The starting design was a 123-residue nanobody that sat against the strands and a neighboring helix of its target, a tRNA-binding domain-containing protein.

Target sequence: MNRLKERTDYETFQKLDIRIGRIISVDSFPEARKPAYKLKIYFGDDIGILNSSAQITNYKPEDLLGRLVVAVVNFPPKRVANFISQVLVLGSITKDGVKLLSVDEGAVPGDYVA

Starting nanobody: QVQLQESGGGLVQAGGSLRLSCTTSGRISDITAMSWFRQAPGEEREFVGAIIVEVSATYYADSVKGRFTISRDNAKNTFYLQMNSLKTEDTAVYYCAAIRGTRGVRLSSILYWGQGTQVTVSS

Predicted complex (target, then binder):
Amino acid sequence: MNRLKERTDYETFQKLDIRIGRIISVDSFPEARKPAYKLKIYFGDDIGILNSSAQITNYKPEDLLGRLVVAVVNFPPKRVANFISQVLVLGSITKDGVKLLSVDEGAVPGDYVA
Amino acid sequence: QVQLQESGGGLVQAGGSLRLSCTTSGRISDITAMSWFRQAPGEEREFVGAIIVEVSATYYADSVKGRFTISRDNAKNTFYLQMNSLKTEDTAVYYCAAIRGTRGVRLSSILYWGQGTQVTVSS
């Protein structure tokens, strides 16, 4: 049962730095305990390129390369096996795997998400 | 409009090399990636590789990784596919394609196609 989480406030939401990024590299990650890709994601020139470990192997790499994604970019880096993951790519958690959030044309890497 | 013209195809022996060119003209500001596809007789077009224009990052299909290289010459508005260690299985018509959008480099994202150039690899 997916009950409503405890109420929070707008100030807490504002602490997350959520950005649009473009996936520019998709590599296999056999060292991960669960199936995952190693991603490089471009977030515009101010932020640059950041790494992510993402459990989205339900996608083919060509469906990911060049794709805009929504990601939280200001968590502390996290070690996953032999890899440092810097950002959390956001998606719908479904029975068939993660379904990535999408944005309309016109959004660009580095855009804030509110 | 963006116009794409491939060149550089031809006959080459297995193990040999060939460089394809894709010259672009027109309004290219909306293009997010340039890619190469190929199609052998009786088969569907398959992805070969792509370059993400914003950062010149490249990605390749597993079947060509390590043998093919995509590069760009901004001064000439030209993209290249350098094909090394060619195999008879690489025989196909090669297409360059321009991609606009937010959904990756897959076929449904293709905005413009070139006319294709034949590559034949003999044993």

The binder's CDR2 covered a largely hydrophobic patch made of target I24, V26, Y42 and L65. CDR3 hydrogen-bonded to the target's backbone and formed salt bridges with its D63 and E105, while CDR1 met target R22. Numbering is sequential along each chain, with no antibody scheme. All structures here were modeled, and every binding outcome is a prediction drawn from them, not a measurement. Each mutant was built on, and compared with, the best design so far, called the incumbent.

The first mutant carried I52L and T102G. I52 had rested on target I24 and L65, while T102 had lain against target L68 and hydrogen-bonded to the backbones of L68 and V103. The binder's predicted grip was loosened. The mutant could not be placed reliably, so contacts could not show which mutation was responsible.

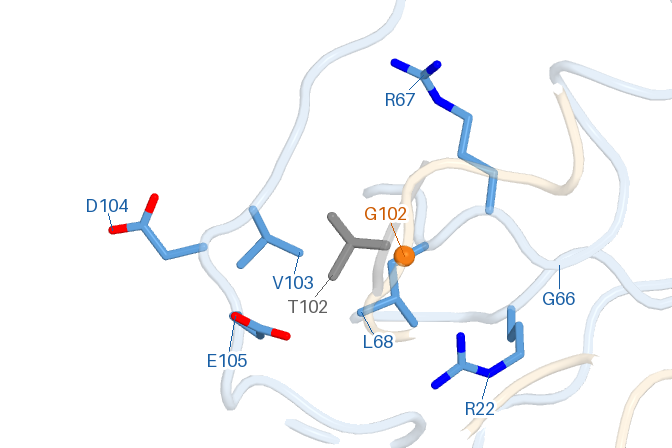
T102G near target L68, V103 and E105, with the old side chain gray, the new one orange and target residues blue. Only one of the repeated predictions is pictured each time, with dashes for its possible hydrogen bonds; the discussion ignores those that don't recur across predictions.

I52F was paired with L111R, again replacing the isoleucine on target I24 and L65, along with a CDR3 leucine that had no lasting contact. The modeled complex suggested much tighter binding, and this mutant became the incumbent. F52 kept both partners and added target G66, while R111 stayed off the interface. Binder F47 and Y59 gained contacts, though V55 and A57 eased off target I24. The ring probably filled the patch better, but the pair did not separate the two mutations.

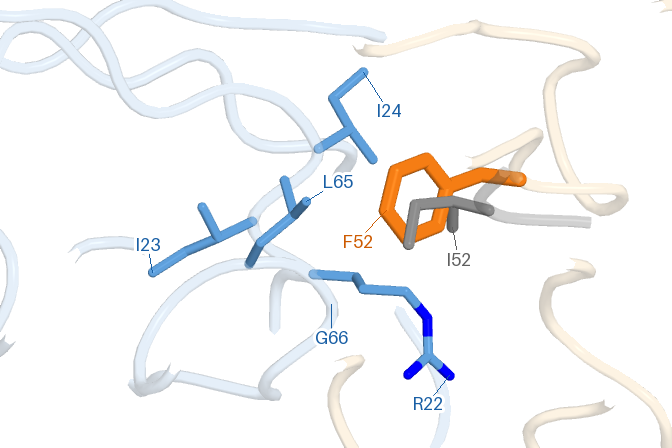
I52F beside target I24, L65 and G66.

T102V replaced a threonine that now touched target L68 and E105 and hydrogen-bonded to the latter. It left predicted binding about the same, and the incumbent stayed. Valine, similar in shape but lacking the hydroxyl, kept the packing without the bonds to E105, suggesting that those bonds added little.

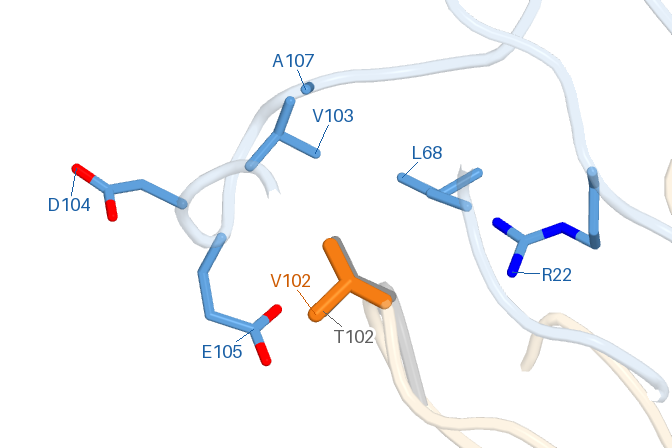
T102V beside target L68 and E105.

Y59T came with G104Y. In CDR2, Y59 had lain across target S25, V26 and L65, hydrogen-bonded to the V26 backbone; in CDR3, G104 had only grazed target L65, G66 and R67. The prediction: a far worse binder. T59 lost V26, and although Y104 pressed on G66 and R67, binder T32, G101 and T102 all lost contacts. Either the missing ring or crowding by the added one could have been the cause.

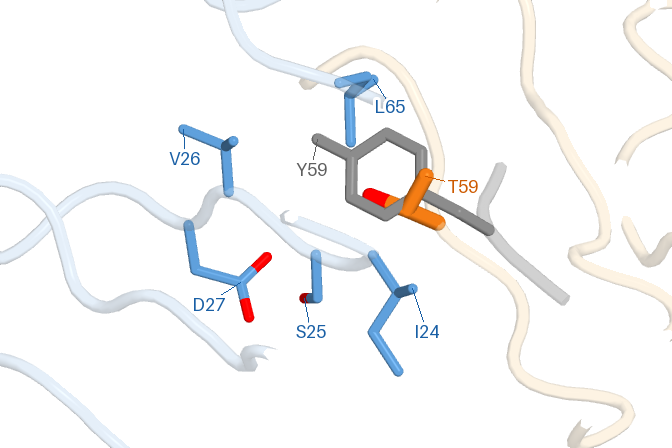
Y59T near target S25, V26 and L65.

E54W and V105L were made together. E54 had formed a salt bridge with target R22 and touched Y42 and P109, and V105 had held target L65 through packing and a backbone hydrogen bond. With these mutations, the modeled binder appeared to bind far less tightly. No dependable arrangement emerged, leaving lost charge pairing and excess bulk as untested explanations.

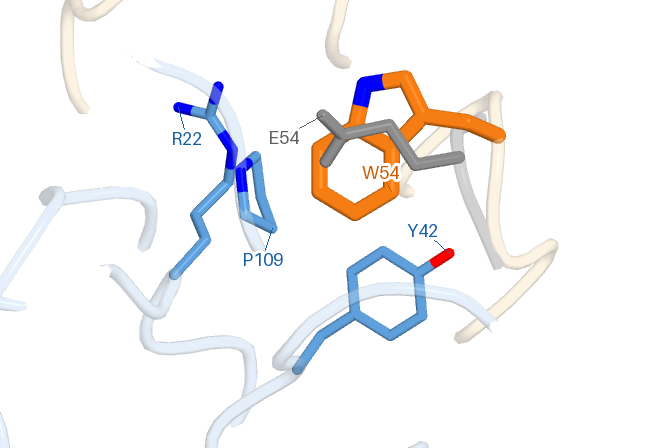
E54W near target R22, Y42 and P109.

Y59N put a small amide in place of the ring spanning target S25, V26 and L65. The computed hold on the target was thereby weakened. N59 retained only L65, probably being too short to cover the strand or reach the V26 backbone.

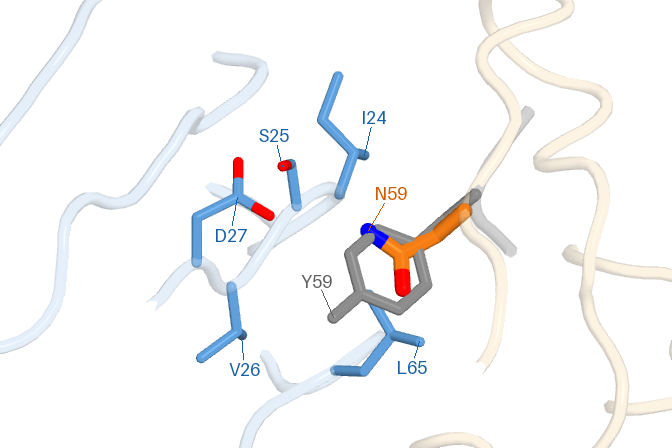
Y59N with target S25, V26 and L65.

V55T was combined with R106G. V55 had nestled against target Y42 and I49, while R106 had made a salt bridge with target D63 and a backbone hydrogen bond with E62. Modeling suggested much looser binding than the incumbent's. The binder's position was too uncertain to read contacts from, though glycine would remove the charge and might leave CDR3 floppier.

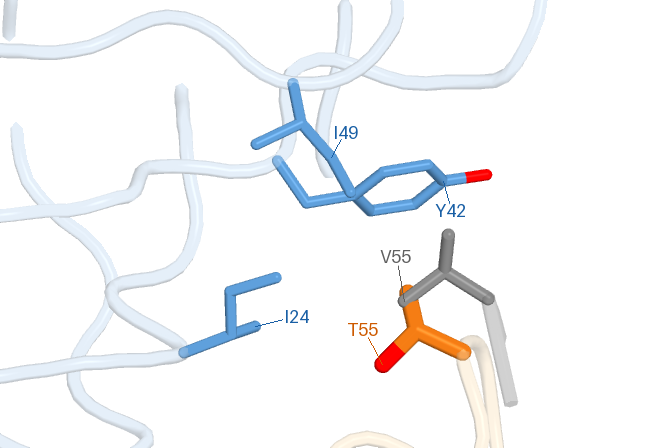
V55T near target I24, Y42 and I49.

A57G removed a CDR2 methyl group that had just brushed target I24. This made the nanobody a poorer binder in the prediction. G57 had no persistent partner, and so small a contact change explained little; glycine's flexibility may have unsettled the loop.

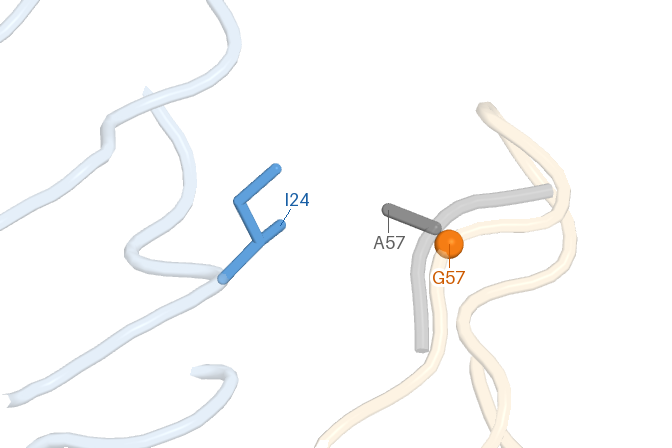
A57G next to target I24.

A57K and R106I changed that same alanine by target I24 and the arginine bonded to target E62 and D63. The computed result: a worse binder. K57 reached target I24 and I49, while I106 still touched D63 but made neither the salt bridge nor the backbone bond. Those losses plausibly outweighed the added packing, although neither mutation was tested alone.

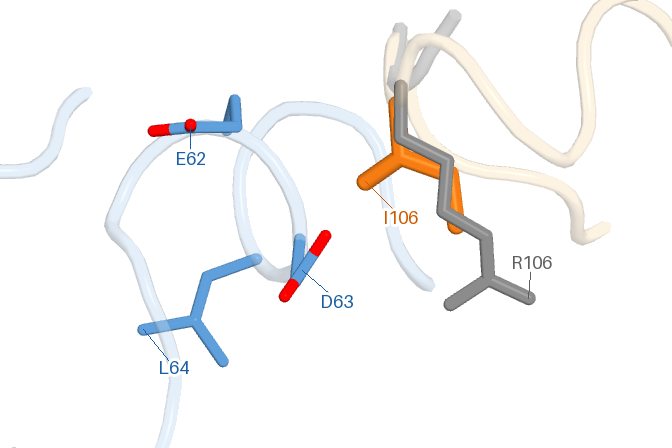
R106I beside target E62, D63 and L64.

Y59K set a long, charged side chain where tyrosine had covered target S25, V26 and L65. With it, the binder appeared in the model to bind much less tightly. K59 kept L65 and the V26 hydrogen bond and formed a salt bridge with target D27, but binder K65 lost its own bridge to D27. The mutant seemed to have traded one ion pair for another while giving up the ring's broad surface.

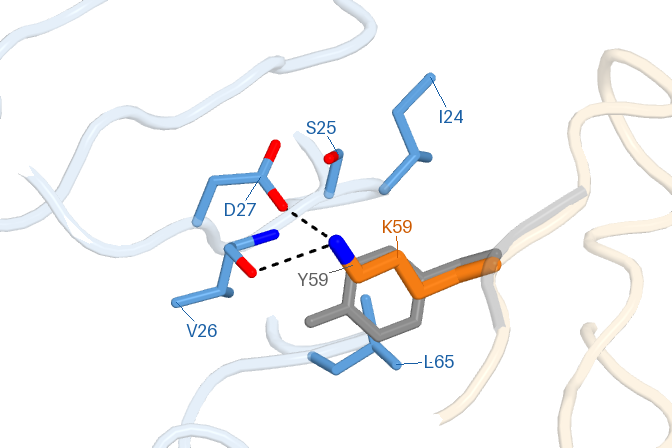
Y59K near target V26, D27 and L65.

F52L exchanged the ring on target I24, L65 and G66 for a branched side chain. The predicted grip was greatly loosened. L52 reached the same residues, but binder F47 left target L65 and binder K65 lost target D27. The phenylalanine probably seated its neighbors as well as itself, which also pointed to I52F as the source of the earlier gain.

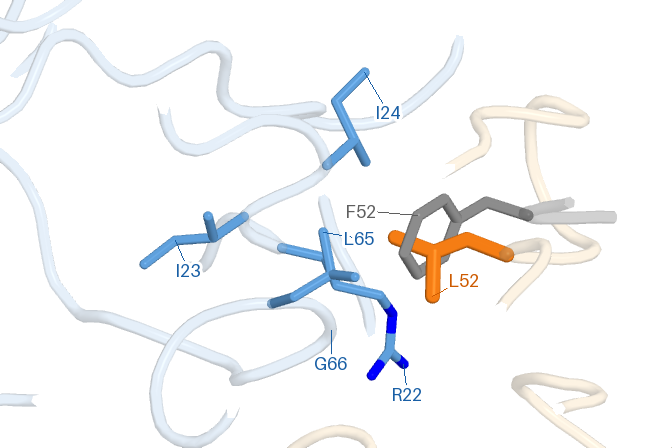
F52L against target I24, L65 and G66.

T32W accompanied Y59I. T32, in CDR1, had leaned on target R22, and Y59 on target S25, V26 and L65. The modeled complex indicated far weaker binding. W32 added target G66, but I59 scarcely reached L65, and binder F47, F52 and K65 each lost a contact. Losing the tyrosine was a likely cause, though the tryptophan may also have nudged F52 off G66.

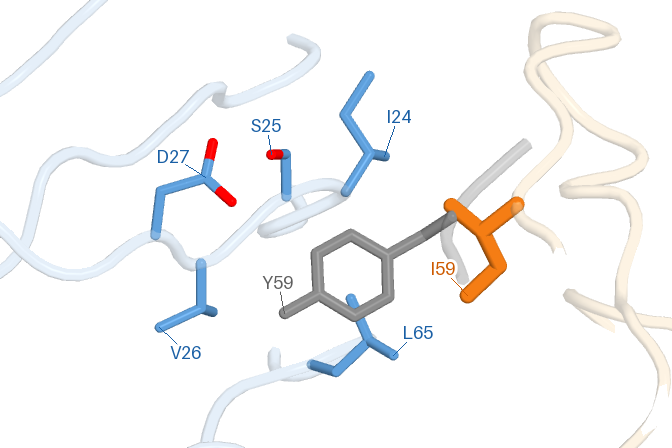
Y59I near target S25, V26 and L65.

V55T and Y59A altered the valine on target Y42 and I49 and the tyrosine on target S25, V26 and L65. Together they were predicted to make the nanobody bind worse. T55 kept only Y42 and A59 only L65. Binder A57 settled onto target I24, apparently too little to make up for the lost coverage.

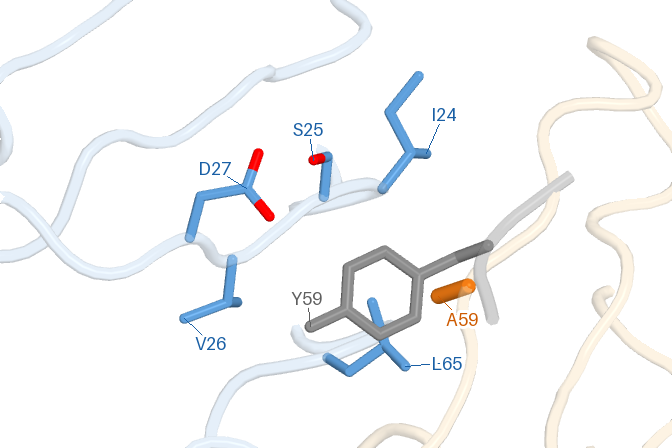
Y59A with target I24, S25, V26 and L65.

Y59K was then tried with V105A. Both old residues had touched target L65, V105 also bonding to its backbone and Y59 extending over target S25 and V26. The modeled verdict: a worse binder. K59 contacted target S25, V26, D27 and L65, while A105 left L65 and only skimmed target R67 and L68. Lysine again seemed a poor substitute for the ring, but the contacts did not clearly explain why the drop was smaller than with Y59K alone.

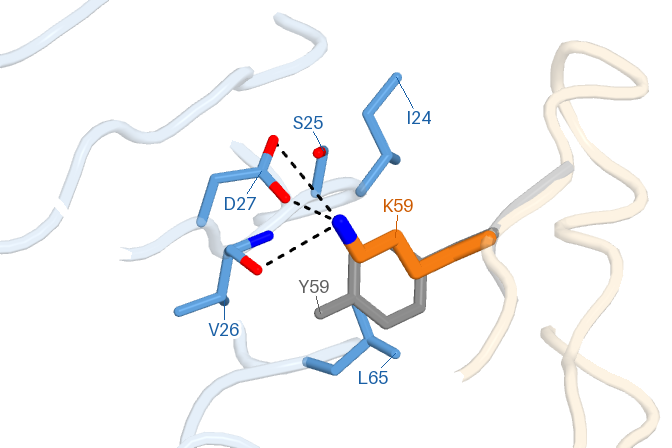
Y59K beside target S25, V26, D27 and L65.

T32Y was joined by R103K. T32 had rested on target R22, and binder R103 had made only glancing contact with target R22, G66 and E105. With this pair, the modeled binder appeared to bind more tightly, and it became the incumbent. Y32 lay against R22 and G66 and hydrogen-bonded to the G66 backbone, while K103 remained peripheral. Binder R100 gained a salt bridge with target E105 as T102 lost its bonds there, and binder V105 gained a backbone bond with target E62. The tyrosine's reach was a plausible cause, but a contribution from R103K could not be excluded.

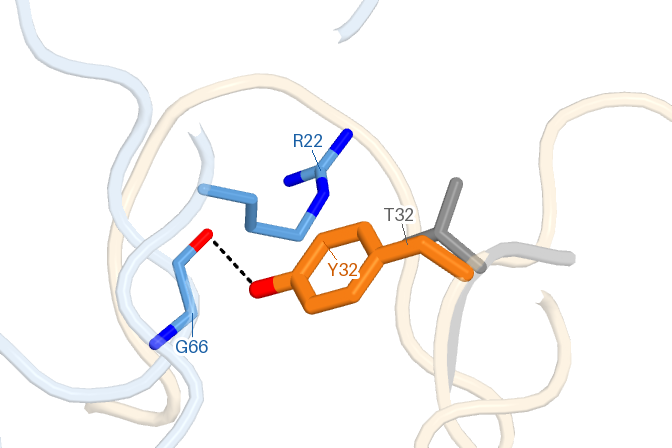
T32Y beside target R22 and G66.

F52T and Y59H replaced two CDR2 rings, the first on target R22, I24, L65 and G66, the second on target S25, V26 and L65. The expected hold on the target was sharply weakened. The model gave no trustworthy placement; smaller, more polar residues presumably covered the hydrophobic patch poorly.

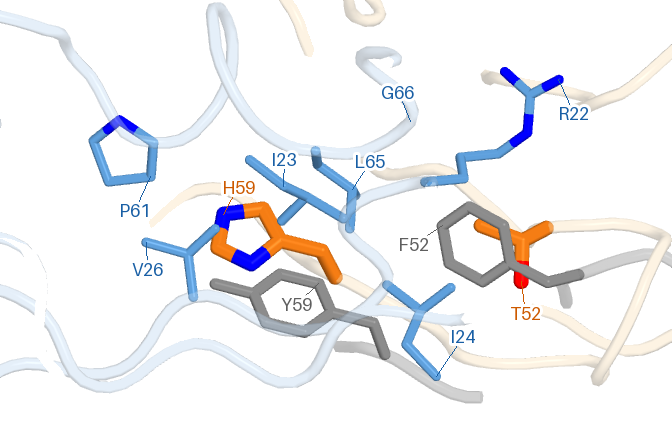
F52T and Y59H near target I24, V26, L65 and G66.

S109N changed a CDR3 serine with no stable target contact. The modeled complex suggested tighter binding, making this mutant the incumbent. N109 also stayed clear of the target. Binder F52 lost target R22, T102 lost a bond to the target V103 backbone, and binder D30 came near the like-charged target E105. None of this explained the gain, which may have come from an indirect effect on loop shape.

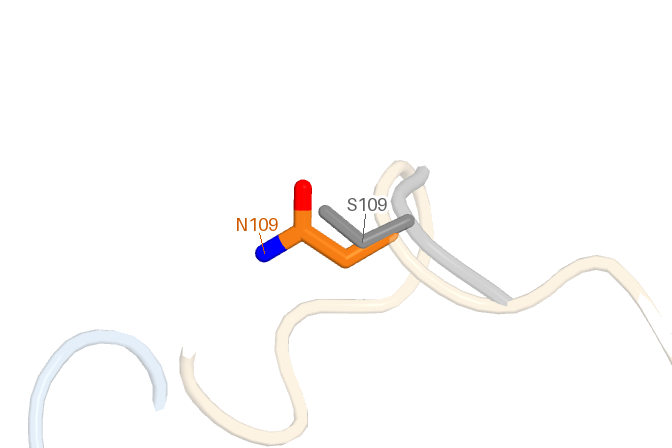
S109N, with no target residue close enough to be drawn.

That mutant was the best of the series, carrying T32Y, I52F, R103K, S109N and L111R. Its interface was modeled with confidence, and it was predicted to bind far better than the starting design.

Final nanobody: QVQLQESGGGLVQAGGSLRLSCTTSGRISDIYAMSWFRQAPGEEREFVGAIFVEVSATYYADSVKGRFTISRDNAKNTFYLQMNSLKTEDTAVYYCAAIRGTKGVRLSNIRYWGQGTQVTVSS

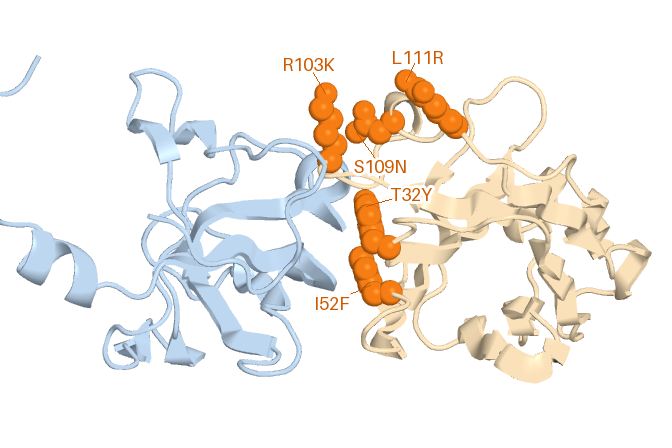
The whole final complex, with the target pale blue, the binder pale orange and side chains that differ from the start as orange spheres.

Overall, the predictions favored aromatic cover for the target surface around I24, V26, L65 and G66. Phenylalanine at binder position 52 did much better than leucine, and tyrosine at 59 supplied both a flat face and a hydrogen bond to the target's backbone; every mutant lacking it fell behind. Tyrosine at 32, against target R22 and G66, was favored in company with K103. Asparagine at 109 helped without touching the target.

In CDR3, the favored design kept V105 on target E62 and L65, backbone hydrogen bonds to target E62, L65 and L68, and arginines at 100 and 106 facing target E105 and D63. Binder position 102 accepted threonine or valine. The case for keeping binder E54, V55, V105 and R106, and for avoiding glycine at 102 or bulk at 104, rested only on paired mutations. The predictions argued most directly against giving up the ring at 52 or 59, even for a new salt bridge, and against glycine at 57.